Nanobody substitutions at the surface of a Bacteroidota cAMP-binding domain

The binder, a nanobody (VHH), covers a surface of strands and loops flanked by helices, where aliphatic side chains lie among charged ones. This surface belongs to a Bacteroidota cAMP-binding domain, of the kind found in CRP and in regulatory subunits of cAMP-dependent protein kinases.

Target sequence: MIEIIQKALNVYSPVSLQTAETLAGTAEVRVLNCEDFLEQEQQTIKSEFIVLEGIVRGYILNTEGEDVTVNFYVTGNAVTPAIMRGINNKSVYNVQVISDKASVLVFNNTRMEELMPYSADLQQFGNIVLMMDSMRRMEKEVLLLKENAKGKLDWFRKIYPGLENEIQHYYIASYLGITPTSLSRIRANS

Starting binder sequence: QLQLVESGGGLVQPGGSLRLSCEASGFSISNYTMGWYRQAPGKQRELVAYILAIGITDYADSVKGRFTISRDNAKNTVYLQMNSLRPEDTAIYYCAKLLLLREGVEADYWGKGTPVTVSS

In silico complex, binder last:
């Protein structure tokens, strides 16, 4: 447990063995199947998540009830932090496994927040996760406003190398705001 | 069609070395725990080594210090470097896709295996 926590956090920022040991008391590994939820829209936010293996997405339902993929999370990725995925402490996202299986490191959000002021390396970890998540959101926002479908796919391949071959293309089309037909056409011409 | 294909087995003298390879197709190993099992004649299949998607490795006590598991995600291949081989290492070696649990790992899918014989 402690080694797994330290390795997972070190993806973003170095953390001490002591910090990992302290976090072990607030953490668990959760094993999930395809389509299982880590969190659902409107649920009270109680947890932070890091993907240890498998593939996870965040999605919303639009006003027509259509599934819209907003983020992907692969091995080593922290799911968008609670502070950025909730309104009035209610999740705005469905966080769902889309690989056959996944193992996810789950932290109690309240306990993690209690530890943050007393751990400089955990604070730095949290800051870097927030910064990277925010930068990805800004990049996608600009992409959706600026690029055509080919440009969107080129960007996707750059930031998620190899993921295109691992998941259903419907999720990718939804994430990029293009139709499955447009995605199929562009992939055929690449 | 998930497939694991082992290679690199054979006959080797005690004290010798072999490098086993496992090429995966139908999935990318980059997001999964991978490992090696072995089954000696008349014995149960046993876990030899595994490597987590995040890179943590673990070994059976009987092989620790002699065997090294590694992965090459770009080639979708897992390796087992076996050094200082002993007659008791004689077995069929199986590559496996594993599931990381709270404690340890569980085999999800097996390859067909590659035989290793260590004898003088």
């Amino acid at each position: 447990m402690i080694e797994i926590i330290q390795k997972a956090l070190n993806v973003y920022s170095p953390v001490s063995l002591q910090t990992a040991e302290t976090l072990a008391g607030t953490a668990e590994v959760r094993v999930l199947n395809c389509e299982d939820f880590l969190e659902q829209e409107q649920q009270t936010i109680k947890s932070e998540f890091i993907v240890l293996e498998g593939i996870v997405r965040g999605y919303i339902l639009n006003t027509e009830g259509e599934d819209v993929t907003v983020n992907f999370y692969v091995t080593g990725n922290a799911v968008t932090p609670a502070i950025m995925r909730g309104i009035n402490n209610k999740s705005v996202y469905n966080v769902q496994v889309i690989s056959d299986k996944a193992s996810v490191l789950v932290f109690n959000n309240t306990r993690m927040e209690e530890l943050m002021p007393y751990s400089a390396d955990l604070q730095q970890f949290g800051n870097i996760v927030l910064m990277m998540d925010s930068m990805r959101r800004m990049e996608k926002e600009v992409l959706l406003l600026k690029e055509n479908a080919k440009g969107k796919l080129d960007w996707f391949r750059k930031i998620y190398p190899g993921l295109e071959n691992e998941i259903q293309h419907y999720y990718i089309a939804s994430y990029l705001g293009i139709t499955p037909t447009s995605l199929s056409r562009i992939r055929a011409n690449s | 069609q998930l497939q694991l294909v082992e290679s690199g087995g054979g006959l080797v003298q005690p004290g010798g070395s072999l490098r086993l390879s496992c090429e995966a197709s139908g999935f990318s190993i980059s997001n999964y725990t991978m490992g090696w099992y072995r089954q000696a004649p008349g014995k149960q299949r046993e876990l030899v080594a595994y490597i987590l998607a995040i890179g943590i490795t673990d070994y059976a006590d009987s092989v620790k210090g002699r065997f090294t598991i590694s992965r090459d995600n770009a080639k979708n291949t897992v390796y087992l470097q076996m050094n200082s081989l002993r007659p008791e290492d004689t077995a069929i070696y199986y590559c496996a896709k594993l599931l990381l649990l709270r404690e340890g790992v569980e085999a999800d899918y097996w390859g067909k295996g590659t035989p290793v014989t260590v004898s003088s």

All structures and effects come from a computer model's assessment of the interface, not from measurement. Each step alters the incumbent, the best design so far, and is compared with it. Substitutions are always in the binder, and numbering is sequential along each chain rather than by an antibody scheme.

Step 1. R102Q replaces a CDR3 arginine that only grazes target Val29. Predicted binding is much stronger, and the variant becomes the incumbent. Gln102 hydrogen-bonds to the Val29 backbone, while binder Ser28 stops packing against target Glu166. The shorter, neutral amide probably suits this strand better than arginine does.

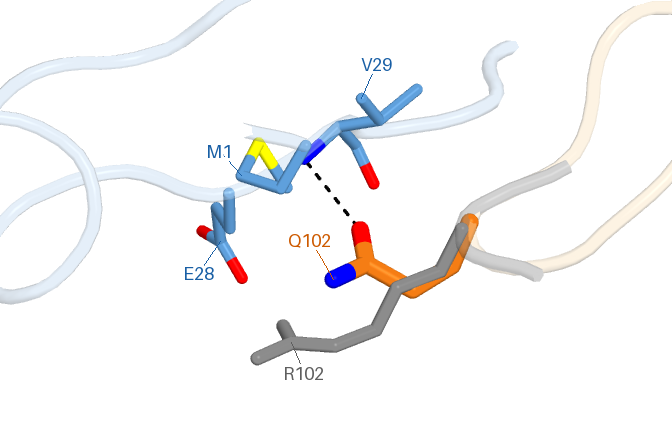
R102Q, with the old side chain in gray, the new one in orange, and target Met1, Glu28 and Val29 in blue. The close-ups each come from a single predicted structure, whose polar contacts are dashed; the discussion ignores those that don't recur across predictions.

Step 2. L99P alters a CDR3 leucine that rests against target Val31 and Lys101. The result is much weaker predicted binding, so leucine stays. The complex cannot be modelled reliably. Proline restricts the backbone and lacks an amide hydrogen, which may distort the loop.

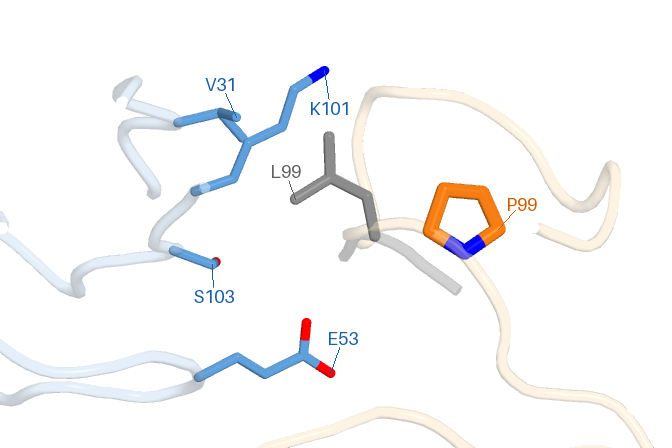
L99P beside target Val31, Glu53, Lys101 and Ser103.

Step 3. L98H and Q102M are made together in CDR3, where Leu98 brushes target Glu53 and Gln102 hydrogen-bonds to the backbone of target Val29. Binding is predicted to be much weaker, and neither is kept. No dependable placement of the binder emerges. Methionine cannot donate glutamine's hydrogen bond, but the histidine could also be responsible.

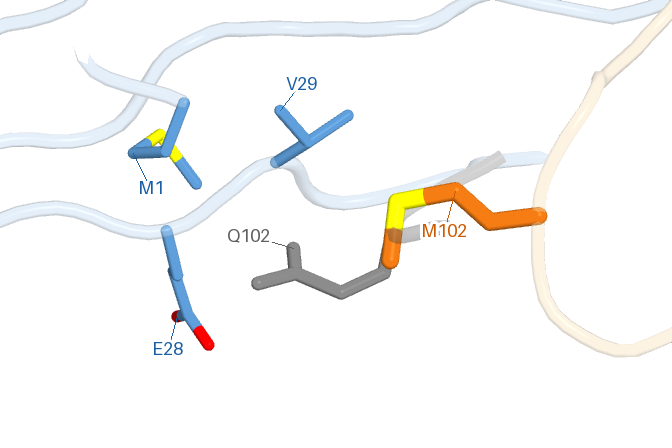
Q102M laid onto the earlier design's pose, near target Met1, Glu28 and Val29.

Step 4. D108E lengthens an acidic CDR3 side chain lying near the similarly charged target Asp100. Predicted binding is stronger, and the substitution is carried forward. Glu108 remains close to Asp100, and binder Ser28 regains its packing against target Glu166. Since the like charges are still neighbours, the contacts offer no clear explanation.

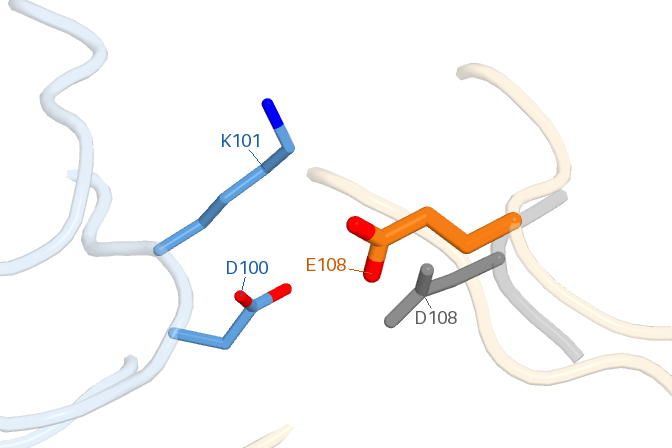
D108E with target Asp100 and Lys101.

Step 5. L99Y puts an aromatic ring in place of the leucine touching target Val31 and Lys101. This weakens predicted binding, and the incumbent stands. Tyr99 retains the Lys101 contact but loses Val31, suggesting that a branched aliphatic group fits between them better than a flat ring.

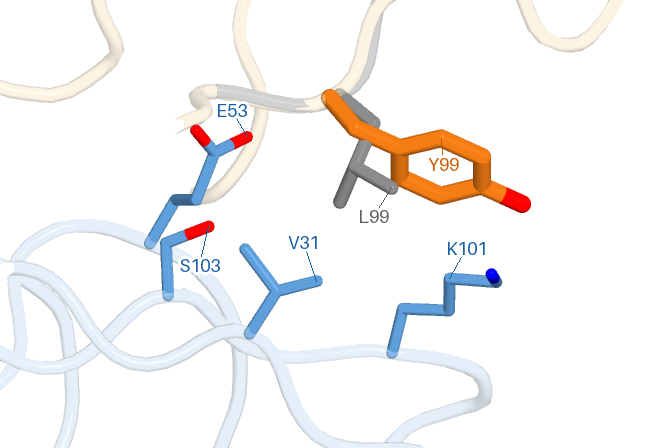
L99Y among target Val31, Glu53, Lys101 and Ser103.

Step 6. L99K swaps the same leucine, against target Val31 and Lys101, for a basic residue. Predicted binding is far weaker, and the variant is dropped. Lys99 still touches Lys101, now bringing like charges together, and leaves Val31. Binder Leu100 gains packing with target Glu53, but binder Gln102 loses its contact with target Glu28 and its hydrogen bond to target Val29. Repulsion and lost hydrophobic contact probably unsettle the loop.

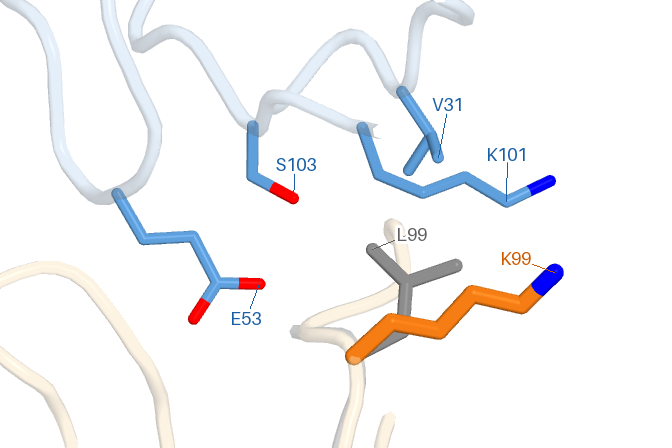
L99K and target Val31, Glu53, Lys101 and Ser103.

Step 7. I56D changes a CDR2 isoleucine lying across Glu3, Ile4 and Lys7 of the target's N-terminal helix. Much weaker predicted binding follows, so isoleucine is retained. Asp56 contacts only Lys7, although binder Ile54 now reaches target Ala8. A short, charged side chain presumably covers this helix poorly, even with a lysine nearby.

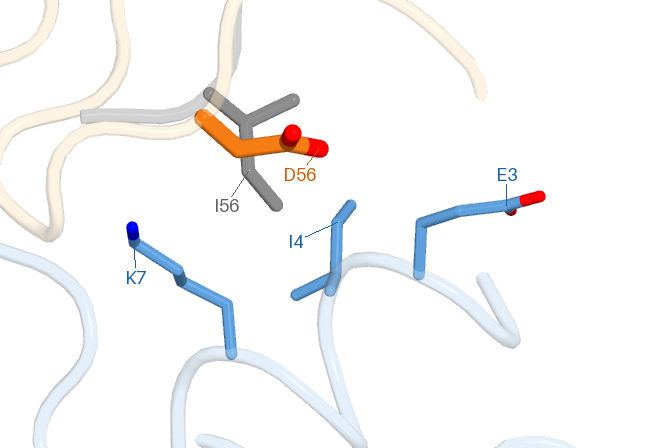
I56D next to target Glu3, Ile4 and Lys7.

Step 8. T33S in CDR1 is paired with D58G in CDR2. Thr33 hydrogen-bonds to target Glu53 through both backbone and side chain, whereas Asp58 has no consistent partner on the target. Predicted binding is essentially unchanged, and neither is adopted. Ser33 preserves the Glu53 bonds, suggesting that the hydroxyl matters more than threonine's methyl group. Elsewhere, binder Asn31 gains a hydrogen bond to target Glu166, and binder Leu100 trades packing against target Ser103 for Ile4.

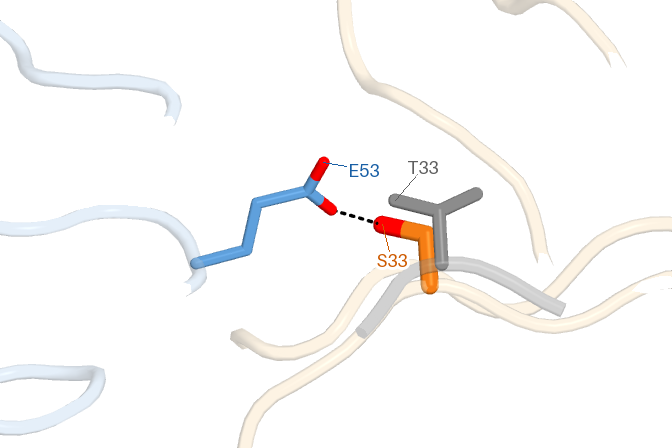
T33S with target Glu53.

Step 9. S30T adds a methyl group to a CDR1 serine in slight contact with target Thr75 and Glu166. Predicted binding stays about level, and serine remains. Thr30 merely skims Thr75, consistent with a peripheral position.

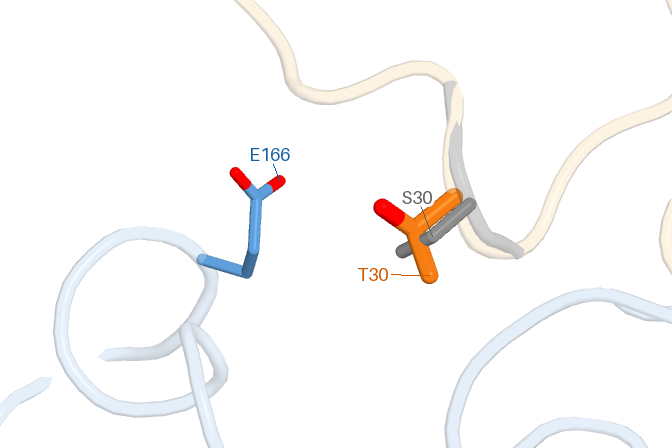
S30T near target Glu166.

Step 10. L100Y replaces a CDR3 leucine that sits against target Leu52 and Ser103 while its backbone hydrogen-bonds to target Glu53 and Ser103. The variant has weaker predicted binding and is set aside. Tyr100 keeps those contacts and adds target Ile4 and Val29, while binder Gln102 exchanges target Glu28 for Met1. The ring may crowd the site and displace neighbouring residues, so touching more of the target need not mean fitting better.

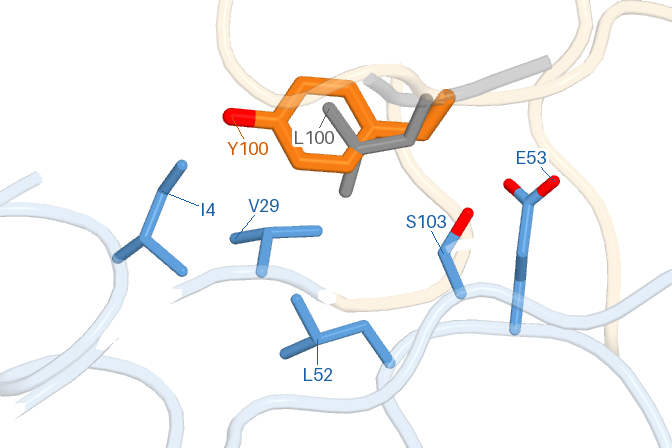
L100Y among target Ile4, Val29, Leu52, Glu53 and Ser103.

Step 11. T33K introduces lysine where threonine hydrogen-bonds to target Glu53. Predicted binding becomes far weaker, leaving the incumbent in place. The model finds no trustworthy arrangement of the complex. Although its charge complements Glu53, lysine is probably too long for a site that accommodates threonine or serine.

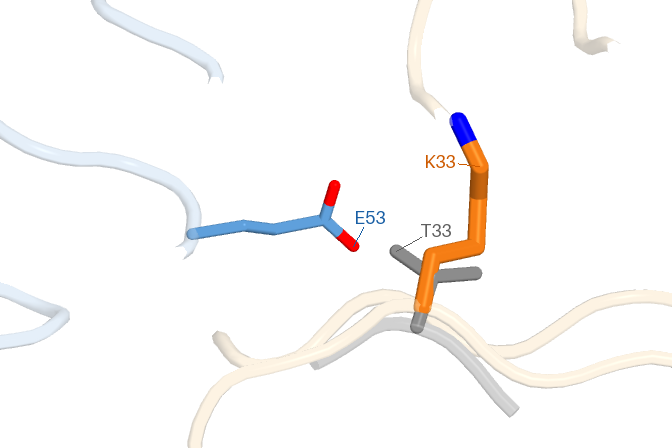
T33K beside target Glu53.

Step 12. L100W alters the leucine that contacts target Leu52 and Ser103 and bonds through its backbone to target Glu53 and Ser103. Binding is predicted to be much weaker, and leucine is kept. Trp100 adds packing with target Ile4, Val29 and Glu53 but forfeits the backbone bond to Glu53. Binder Leu52, Leu99 and Gln102 lose their packing with target Ile4, Val31 and Glu28, respectively. The trend from leucine through tyrosine to tryptophan suggests that bulk here pries the surrounding interface apart.

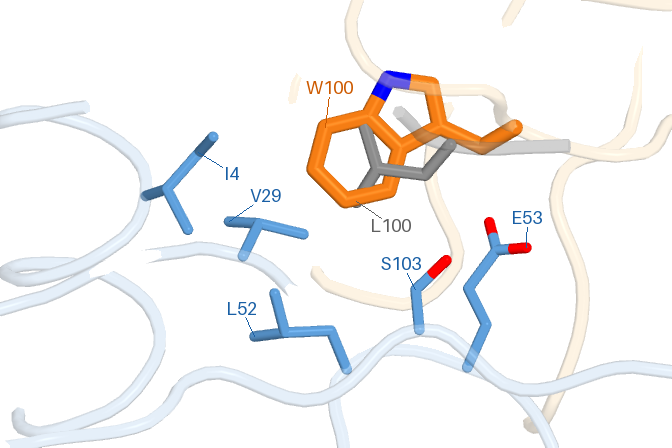
L100W with target Ile4, Val29, Leu52, Glu53 and Ser103.

Step 13. N31R in CDR1 accompanies E106R in CDR3. Asn31 hydrogen-bonds to target Thr75 and, backbone to backbone, to target Gly54; Glu106 makes no lasting contact. Together they give stronger predicted binding, and both enter the incumbent. Arg31 keeps the Gly54 bond and bonds to Thr75 through its own backbone. It also lies against target Ile55 and Glu166, forms a salt bridge with the latter, and hydrogen-bonds to the backbone of target Pro161. Arg106 sits near the like charge of target Lys101. Binder Glu108 moves from target Asp100 to rest against Lys101, and binder Ser28 no longer packs against Glu166. The reach of Arg31 is a plausible cause, but neither substitution is tested alone.

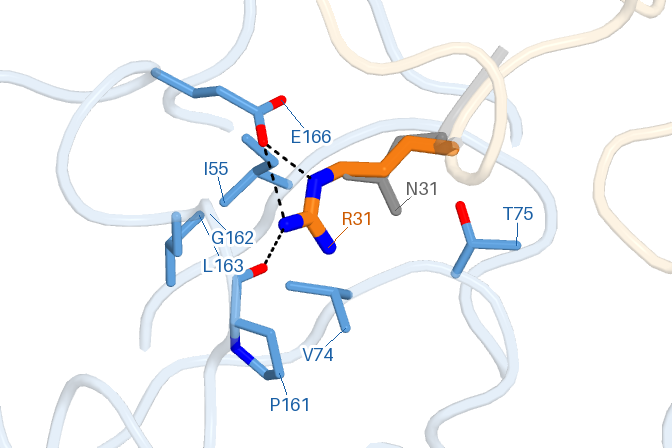
N31R with target Ile55, Thr75, Pro161, Glu166 and their neighbours.

Step 14. L101Y enlarges a CDR3 leucine that lightly touches target Val29 and Val31. There is no appreciable change in predicted binding, and the incumbent holds. Tyr101 settles against Val31, binder Leu99 gains target Glu53, and binder Leu100 shifts from target Leu52 to Ile4. Target Lys101 forms a salt bridge with binder Glu108 and is no longer near binder Arg106. The contacts do not explain why these apparent gains bring no net benefit.

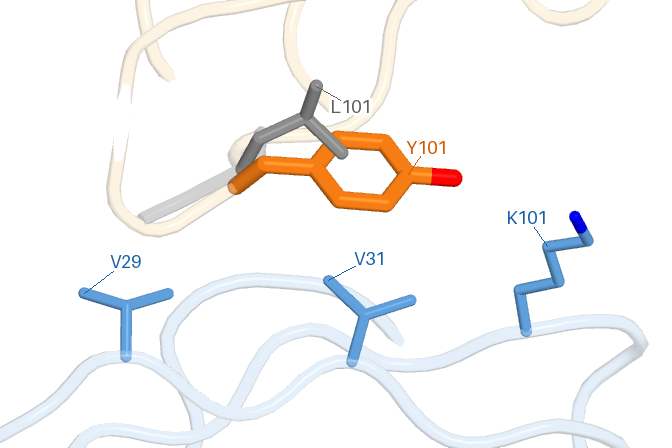
L101Y near target Val29, Val31 and Lys101.

Step 15. G55E in CDR2 is combined with L98V in CDR3; the original residues make only glancing contact with target Lys7 and Glu53, respectively. Predicted binding is weaker, and both are discarded. The new residues touch the same partners just as lightly, but binder Ile54 loses target Leu52. Either removing glycine's flexibility or shortening the leucine might reshape a loop, and their effects cannot be separated.

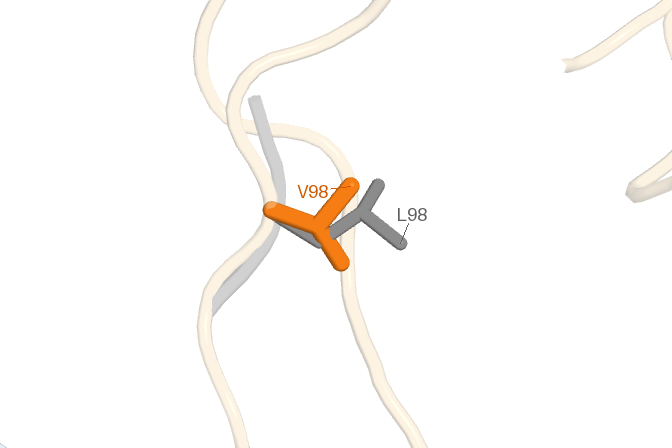
L98V, with no target residue close enough to be drawn.

The best design overall is the incumbent from step 13, which carries N31R, R102Q, E106R and D108E. Its predicted binding is much stronger than that of the starting design, and its interface is modelled with confidence.

Final binder sequence: QLQLVESGGGLVQPGGSLRLSCEASGFSISRYTMGWYRQAPGKQRELVAYILAIGITDYADSVKGRFTISRDNAKNTVYLQMNSLRPEDTAIYYCAKLLLLQEGVRAEYWGKGTPVTVSS

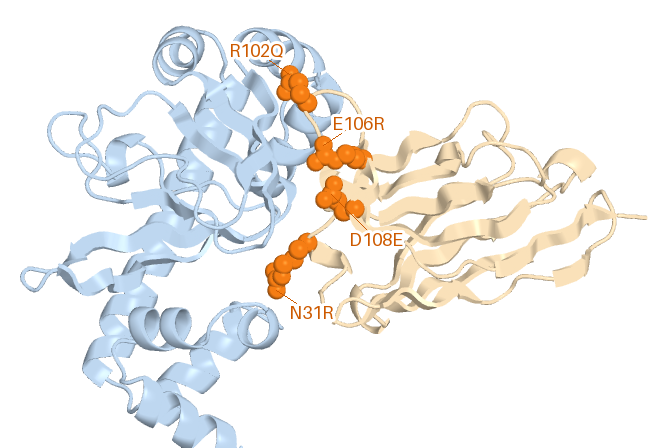
The whole final complex, with the target in pale blue, the binder in pale orange, and side chains that differ from the start as orange spheres.

Against this target, the predictions favor aliphatic side chains of moderate size alongside well-placed hydrogen bonds. Binder Leu52, Ile54 and Ile56 cover the helix around target Ile4. Binder Leu99 spans target Val31 and Lys101, and binder Leu100 meets target Leu52 while its backbone bonds to target Glu53 and Ser103. Among the binder's polar positions, they favor a small hydroxyl residue at 33 for target Glu53 and glutamine at 102 for the target Val29 backbone. Glutamate is preferred to aspartate at 108, and arginine at 31, reaching target Glu166, is favored in combination with arginine at 106. Binder positions 30, 58 and 101 appear to tolerate the substitutions tried. The predictions argue against proline, tyrosine or lysine at 99, large aromatic rings at 100, lysine at 33 and aspartate at 56, as well as L98H with Q102M and G55E with L98V.